# A minibinder against a Roadblock/LAMTOR2 domain protein

The target is a Roadblock/LAMTOR2 domain-containing protein from Chloroflexota, or possibly one domain of it.

Target sequence: MGMKDILASAIENVPGVKLAGVVGTDGLGVEMLLNDVDANFSKDVAEVELGGLAAAAAGAASRLKAGQVRDVAVETDNATYLASQIIPGYFAVLAVNGGGNLGRARFALKQLVVKLQDTL

Starting binder: MTEREARLMLRLFRHRVERHGNEEPDAEPRTVLVVDDDGRLVERPIRLRLTPETERLVDRAVRIVRQ

Co-folded model of the target and the binder:
């Protein structure tokens, strides 16, 4: 089972998922699948922006001497974007429709990280 | 970093190399090590500038896998 299959499974098995991916904190994406027909952005844009978000969190944690970033969540009017560290330098990301259940989305992301860690 | 984590890191790096490795045609050509689907360290040519942090992480992971 490859990384695309793992990401596709997250999209298929979790209602309301708009994207699933893996990004590096240097701004380069690893893989991204979009499941949002109304998206106003490309997967390349999503990778840059979500990778940048993870990098900003890591930078802030470093300056605050807080250790490794585990999870990042950004709730917006239209979507919730989640990122969780797989290993240093790499984050799994998930976006879900706005107004959804944040707890379910966090659980789905945790399962995605575990599957990536166990399978790859 | 454990050996398992180092191998995961290099598998993730392989996907980046396959996707982005030739995106900077004016970068100096170089060879990097990645981990393939069979778990082997293999060489890949790239034309891509890596950040110092990525360089350190990759170098550390390669050393662990080679032990």
């Amino acid at each position: 089972m490859g990384m695309k299959d793992i990401l596709a499974s997250a999209i298929e098995n979790v209602p309301g998922v708009k994207l699933a991916g893996v990004v590096g904190t240097d701004g380069l994406g690893v893989e991204m699948l979009l499941n949002d027909v109304d998206a106003n952005f490309s997967k390349d844009v999503a990778e840059v922006e979500l990778g940048g978000l993870a990098a900003a969190a890591a930078g802030a944690a470093s300056r605050l001497k807080a250790g490794q970033v585990r999870d990042v969540a950004v709730e917006t009017d239209n979507a919730t974007y989640l990122a969780s560290q797989i290993i240093p330098g790499y984050f799994a990301v998930l976006a879900v429709n706005g107004g959804g259940n944040l707890g379910r989305a966090r659980f789905a992301l945790k399962q995605l990280v575990v599957k990536l860690q166990d399978t790859l | 970093m454990t050996e398992r984590e180092a191998r995961l890191m290099l598998r993730l790096f392989r996907h980046r190399v396959e996707r982005h490795g030739n995106e900077e045609p004016d970068a100096e050509p170089r060879t990097v090590l990645v981990v393939d689907d069979d778990g082997r360290l293999v060489e890949r040519p790239i034309r891509l500038r890596l950040t110092p942090e990525t360089e350190r992480l990759v170098d550390r992971a390669v050393r662990i896998v080679r032990q």

Nothing here has been tested at the bench: all structures and effects on binding are computed predictions.

## The first helix and target I87

Trial 1 makes L8R in the binder's first helix, where leucine rests against target I87, Q117 and L120. Predicted binding is weaker than for the starting design, which remains the running best. The arginine keeps Q117 and L120 and hydrogen-bonds to the Q117 backbone, but it leaves I87, and binder R4 loses its own bond to that backbone. A charged group probably suits this largely nonpolar patch less well than leucine.

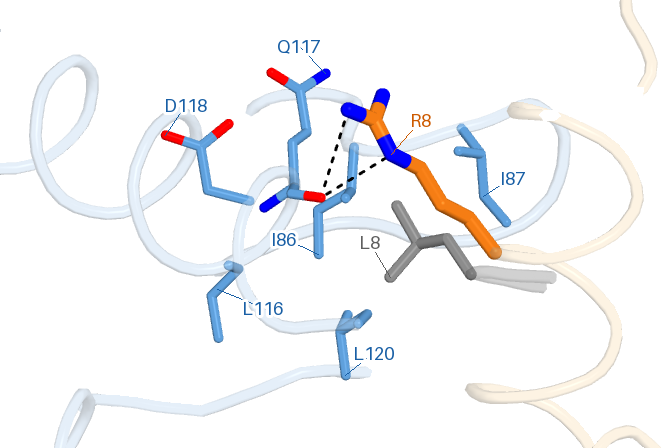
L8R near target I87, Q117 and L120, with the old side chain in gray, the new one in orange and target residues in blue. Dashes in these pictures mark polar contacts in a single prediction; only those that persist from model to model count as bonds in the text.

Trial 2, E5Q, removes the charge from a first-helix residue that only grazes target I87. The design ranks about the same, and the edit is not kept. Glutamine settles more fully against I87, but that contact appears to add little here.

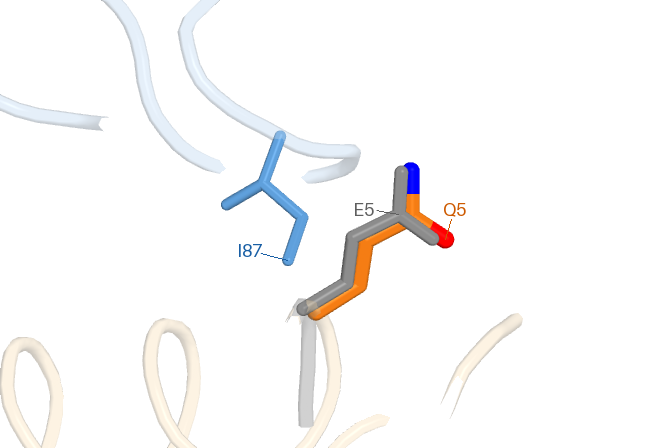
E5Q beside target I87.

Trial 3 is M9I, a turn further along the helix, where methionine lies against target I87 and Y90. The variant underperforms in silico. Isoleucine touches both residues and adds a backbone hydrogen bond with Y90, so the contacts do not explain the decline. Its short, β-branched shape may fit the surface or the helix less comfortably.

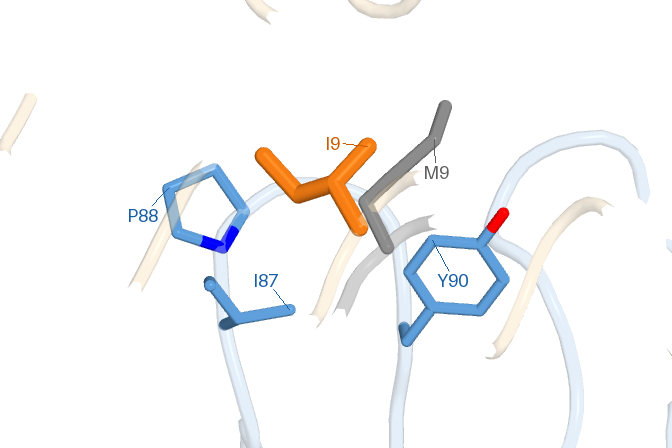
M9I with target I87, P88 and Y90.

Trial 4 combines L8R+H15R+E53R. Binder L8 meets target I87, Q117 and L120, binder H15 meets target M3 and V30, and E53, in the binder's second helix, has no lasting partner. Predicted affinity is far lower, and no reliable bound arrangement emerges. L8R is already unfavorable alone, and the other arginines apparently deepen the loss, though their shares cannot be separated.

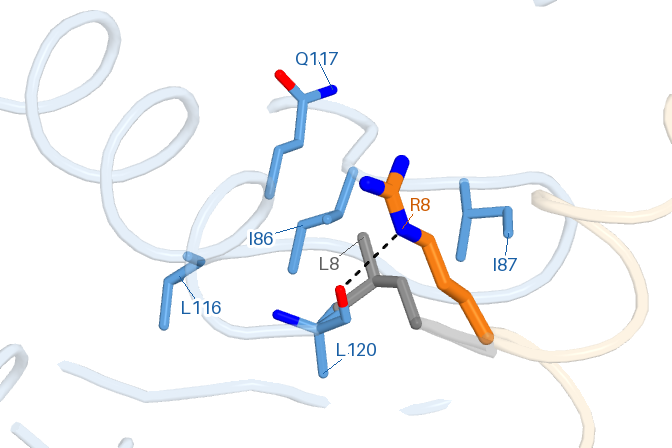
L8R from trial 4, with target I87, Q117 and L120.

## The ends and middle of the first helix

Trial 5 introduces R19Y near the end of the first helix. The arginine forms salt bridges with target D44 and E47, while lying close to the like charge of target K43. The result is inferior by the score. Tyrosine leans on K43 but forms neither bridge, which suggests that pairing with the acids is worth more than relieving the repulsion.

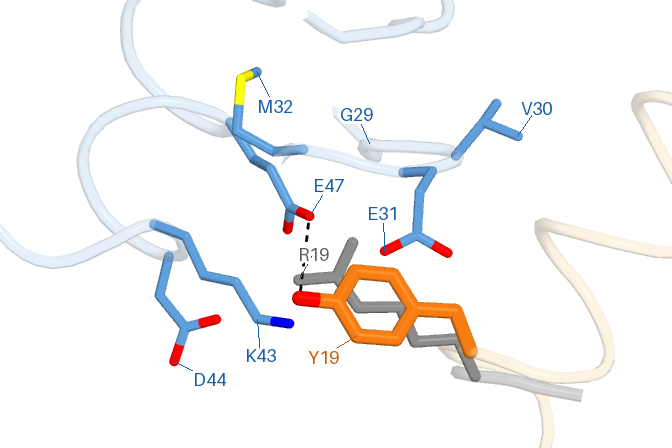
R19Y facing target K43, D44 and E47.

Trial 6, R4S+R11Y+R19H, replaces arginines along that helix. Binder R4 hydrogen-bonds to the backbone of target Q117 and D118 and pairs with the D118 charge, R11 lies on target L120, and R19 bridges to target D44 and E47. The design ranks far worse and cannot be placed on the target with confidence. Losing polar anchors at both ends is a plausible cause, but no edit is isolated.

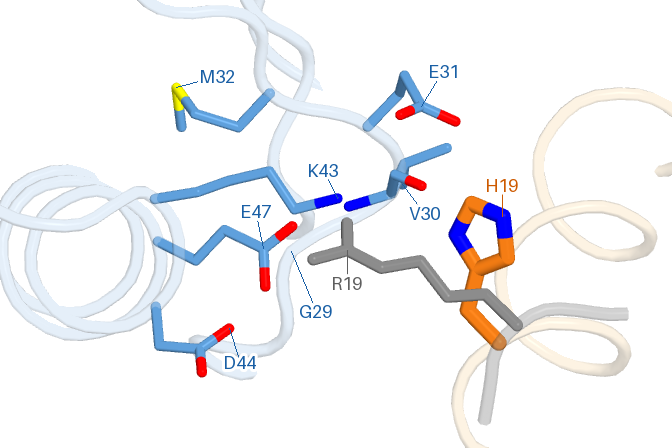
R19H near target K43, D44 and E47.

Trial 7 makes L12T in the middle of the helix, where leucine contacts target I87 and Y90. Predicted binding is much weaker, and the geometry of the complex becomes uncertain. Threonine is shorter, more polar and less favorable in a helix, so it probably fails to cover this hydrophobic center. The starting design is still the running best.

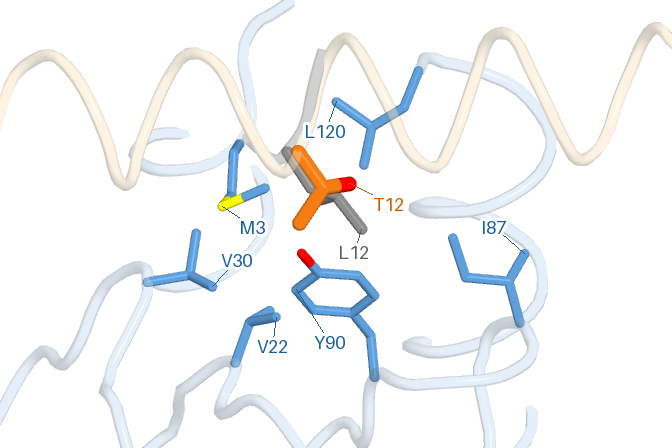
L12T among target M3, V22, I87 and Y90.

## Around target L28 and Y90

Trial 8 is R16L. This first-helix arginine forms a salt bridge with target D26, lies across target L28, V30 and Y90, and hydrogen-bonds to Y90. The variant outperforms the start in silico and becomes the running best. Leucine gives up the polar bonds and nestles against L28 and Y90. Elsewhere, binder T51 reaches D26 and binder R19 loses its bridge to target D44. A compact nonpolar side chain likely suits this surface because it avoids the cost of partly stripping water from a charge.

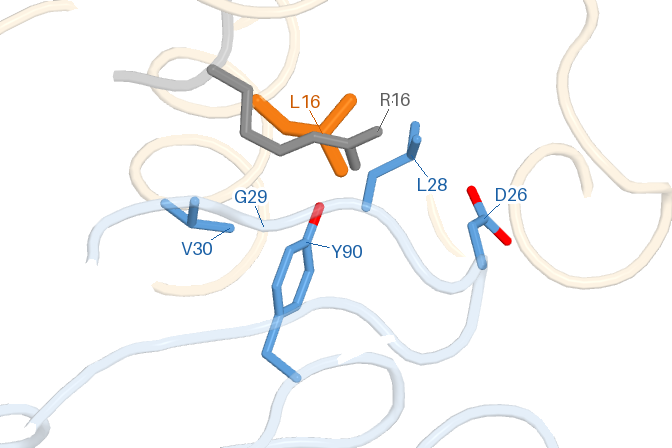
R16L with target D26, L28, V30 and Y90.

Trial 9 adds M9Y, replacing the methionine that sits on target I87 and Y90. Predicted affinity is higher, and the running best now carries R16L+M9Y. Tyrosine has the same partners, while binder T51 and T54 loosen from target D26, and binder L57 from target P88. The contacts alone do not account for the gain, but a flat, rigid ring may cover I87 and Y90 better than methionine or isoleucine does.

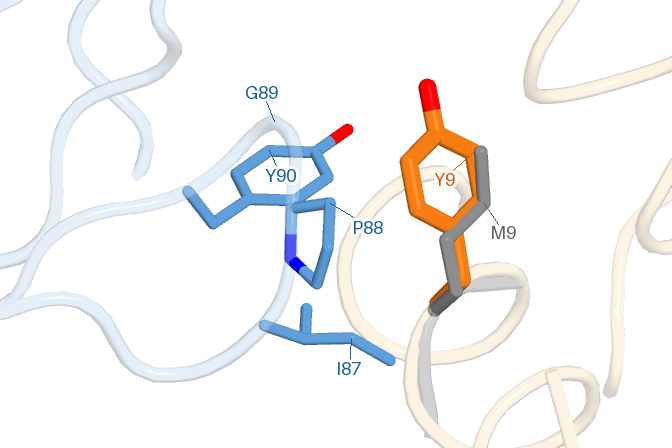
M9Y beside target I87, P88, G89 and Y90.

## The binder's loops and the rim near target D26 and G29

Trial 10, E24D, shortens an acidic residue in a binder loop that makes no persistent contact with the target. Predicted binding is essentially unchanged, and the edit is set aside. Aspartate finds no partner either, as might be expected of a conservative change away from the interface.

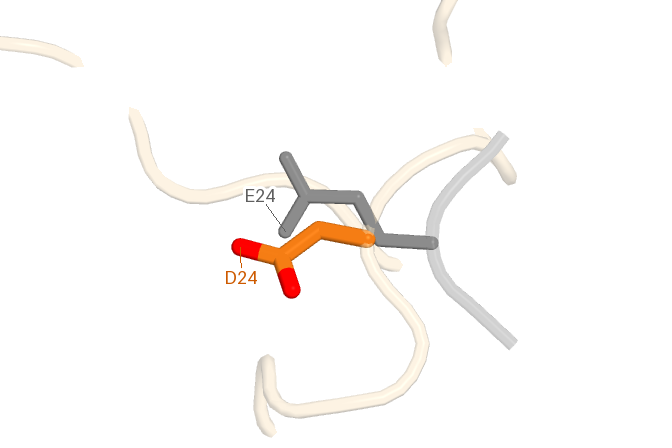
E24D in a binder loop, with no target residue near enough to draw.

Trial 11 brings together L48P+T54I+L57M. Binder L48, in a loop, brushes target L28; in the second helix, T54 brushes target D26, and L57 target P88 and G89. The combination is far inferior by the score. Proline has no stable contact, isoleucine presses against D26, and methionine only skims P88. Proline might distort the loop, or isoleucine might crowd a carboxylate that prefers polar company, but the trial cannot distinguish these causes.

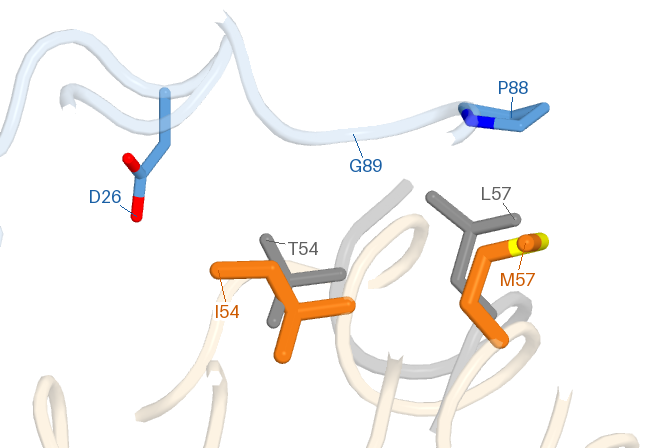
T54I+L57M near target D26, P88 and G89.

Trial 12 makes H20K at the end of the first helix, where histidine rests on target L28 and hydrogen-bonds to the backbone of target G29. Predicted affinity is much lower. Lysine abandons both for a salt bridge with target E47, and binder R19 gains contact with target V30. Histidine probably succeeds by combining a flat packing surface with a directed hydrogen bond, which an ion pair on a flexible chain does not replace.

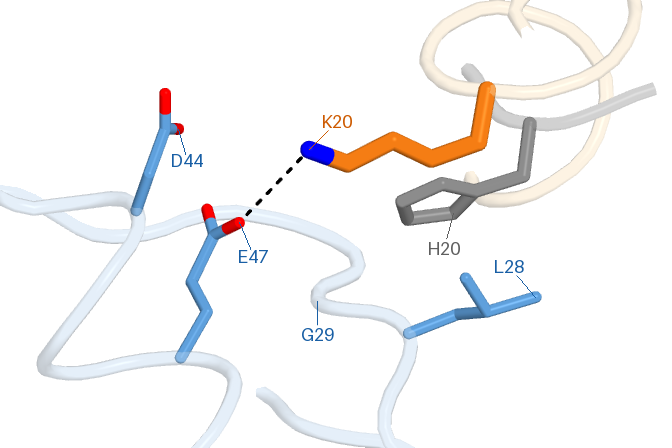
H20K with target L28, G29, D44 and E47.

## The hydrophobic face and its flanks

Trial 13, Y9W, enlarges the binder ring that lies on target I87 and Y90. It ranks worse than the running best. Tryptophan keeps both partners and adds a hydrogen bond to the backbone of target P88, but binder L16 loses touch with Y90. The bulkier ring may disturb neighboring packing, implying that this site depends on shape as well as hydrophobic area.

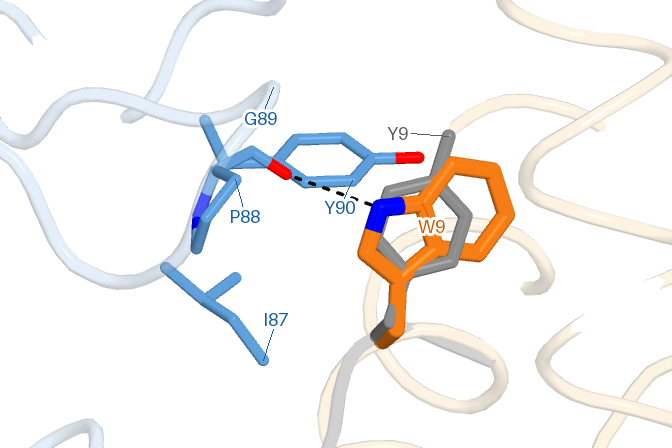
Y9W beside target I87, P88 and Y90.

Trial 14 is R4E+H15R+T54A. In the running best, binder R4 bonds to the backbone of target Q117, H15 sits against target M3 and V30, and T54 lightly touches target D26. The design underperforms by a wide margin in silico. Arginine retains the partners of H15, but positions 4 and 54 disengage, while binder L8 loses target I87 and binder L16 loses V30. Glutamate's side chain cannot donate the hydrogen bond that R4 supplies, which may contribute, though any of the edits could be responsible.

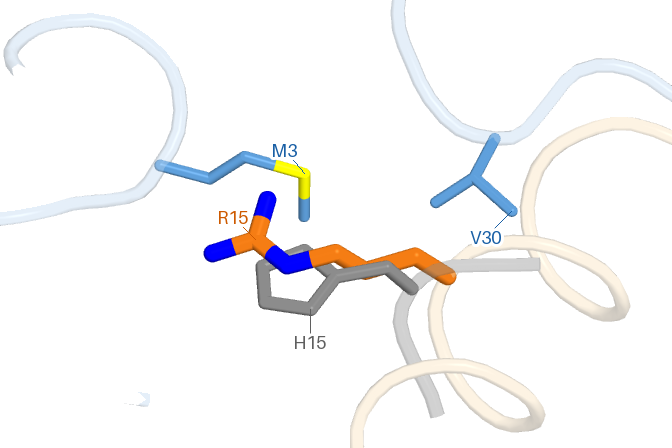
H15R against target M3 and V30.

Trial 15 makes F13L at a first-helix position whose link to the target is a backbone hydrogen bond with Y90. Predicted binding is weaker. Leucine preserves that bond, so the contacts offer no explanation. The phenyl ring may instead help support the binder's own fold.

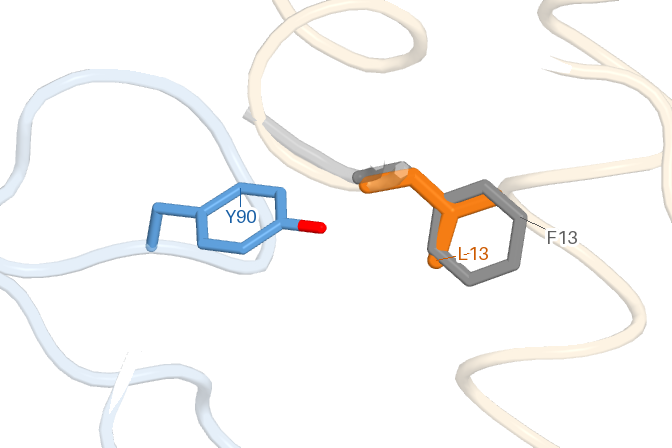
F13L next to target Y90.

Trial 16 combines L8Q+L48E+T51S. Binder L8 is seated on target I87, Q117 and L120, while the loop residues L48 and T51 just reach target L28 and D26, respectively. The variant ranks far worse, with no dependable model of the complex. A polar residue at position 8 is a reasonable suspect, given the result for L8R, but the loop edits may also matter.

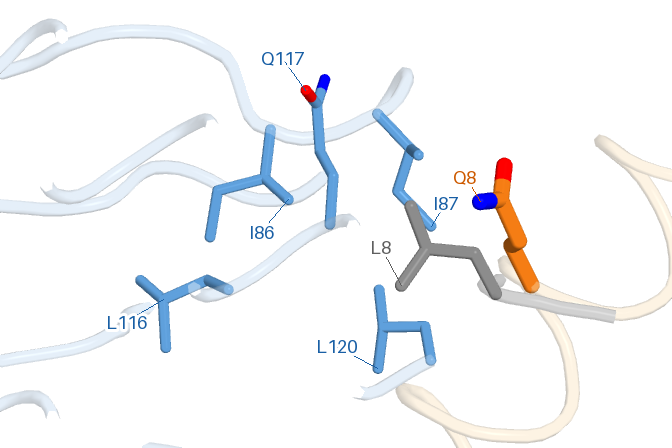
L8Q near target I87, L116, Q117 and L120.

Trial 17 introduces L12W+R19S+T54H. Binder L12 contacts target Y90, R19 pairs with target E47 close to K43, and T54 grazes target D26. Predicted affinity is far lower, and the binder's placement is too uncertain to assign contacts. Tryptophan may be too large for the center, and serine cannot form the salt bridge, although neither effect is separable from that of T54H.

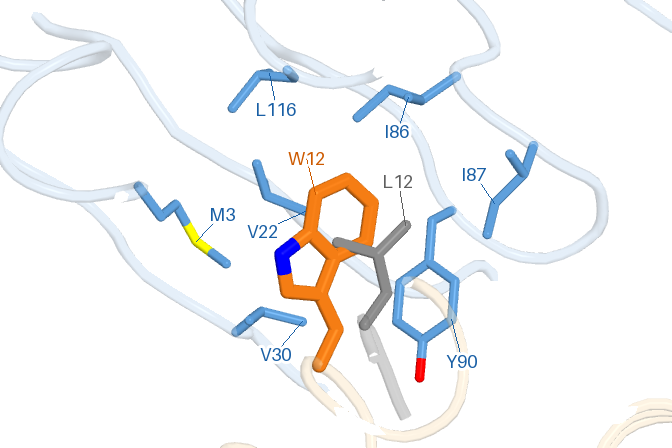
L12W among target M3, V22, I86, I87 and Y90.

Trial 18, E5D+Y9L+L12F, alters successive turns of the first helix. Binder E5 lies on target I87, Y9 on target I87 and Y90, and L12 on Y90. The design is inferior by the score, leaving R16L+M9Y as the running best. Aspartate and leucine keep their predecessors' partners, and phenylalanine reaches target M3, V22, I86, I87 and Y90. Binder T54 and L57 regain target D26 and P88, but binder F13 loses its bond to Y90, and binder L16 loses target V30 and Y90. The wider reach at position 12 may come at its neighbors' expense, or the cost may lie with the other edits.

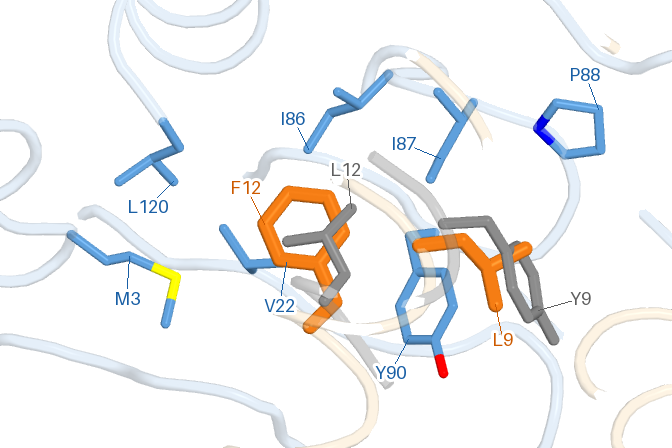
Y9L+L12F with target M3, V22, I86, I87 and Y90.

Trial 19 makes E5Q+P45T+V58A. Binder E5 rests on target I87, whereas P45, in the binder's second strand, and V58, in its second helix, have no regular contact with the target. Predicted binding is stronger, and all three edits are kept. Glutamine stays on I87, and neither T45 nor A58 engages the target, so their contacts do not explain the gain. E5Q alone makes little difference in the starting design, which hints at an effect on the binder's fold or on how the edits work together, but no single edit can take the credit.

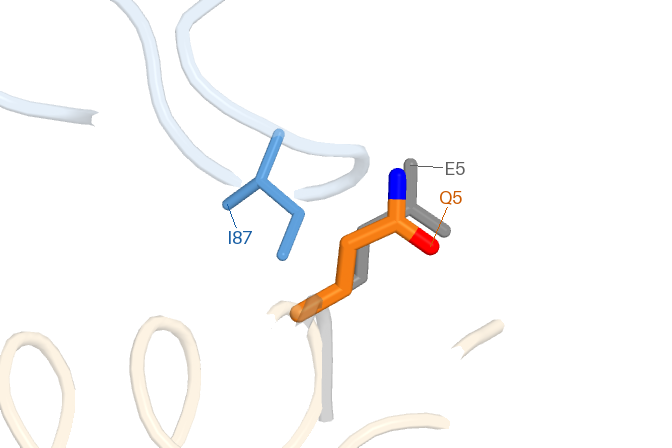
E5Q from trial 19, beside target I87.

## The interface as a whole

The best design overall carries E5Q+M9Y+R16L+P45T+V58A. It ranks far better than the start, and its interface is predicted with confidence.

Final binder: MTERQARLYLRLFRHLVERHGNEEPDAEPRTVLVVDDDGRLVERTIRLRLTPETERLADRAVRIVRQ

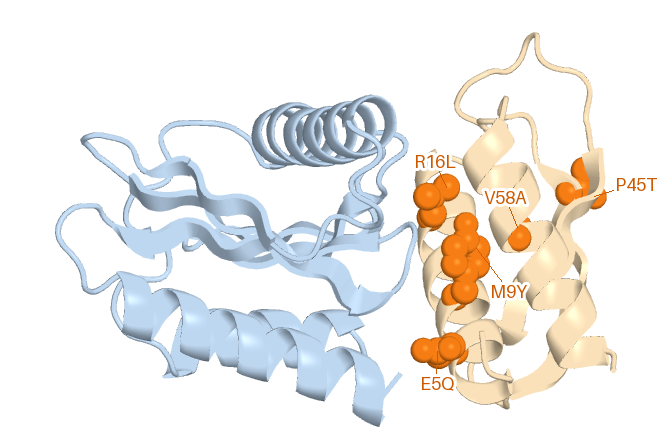
The whole final complex, with the target in pale blue, the binder in pale orange and side chains that differ from the start as orange spheres.

The predictions favor a helix that lays a nonpolar face across the target's hydrophobic surface. Binder L8 covers target I87, Q117 and L120; Y9 covers target I87 and Y90; L12 meets Y90; and L16 spans target L28, V30 and Y90. Leucine is the preferred residue among those tried at 8, 12 and 16, even where it displaces a salt bridge. Position 9 favors tyrosine over methionine, isoleucine and tryptophan, and position 13 favors phenylalanine over leucine.

Around that face, the predictions favor specific polar anchors. Binder R4 bonds to the backbone of target Q117 and D118, R19 pairs with target E47 and bonds to the V30 backbone, and H20 both lies on target L28 and bonds to the G29 backbone. The model also places binder R11 on target L120, H15 on target M3 and V30, T51 and T54 at target D26, and L57 on target P88, though none of these is tested alone.

The changes to avoid, by these predictions, are a charge at binder position 8, a small polar residue at 12, an oversized ring at 9, loss of the arginine at 19 and lysine in place of histidine at 20. An added hydrogen bond or salt bridge is no assurance of higher predicted affinity when it comes at the cost of packing on target L28, I87 or Y90.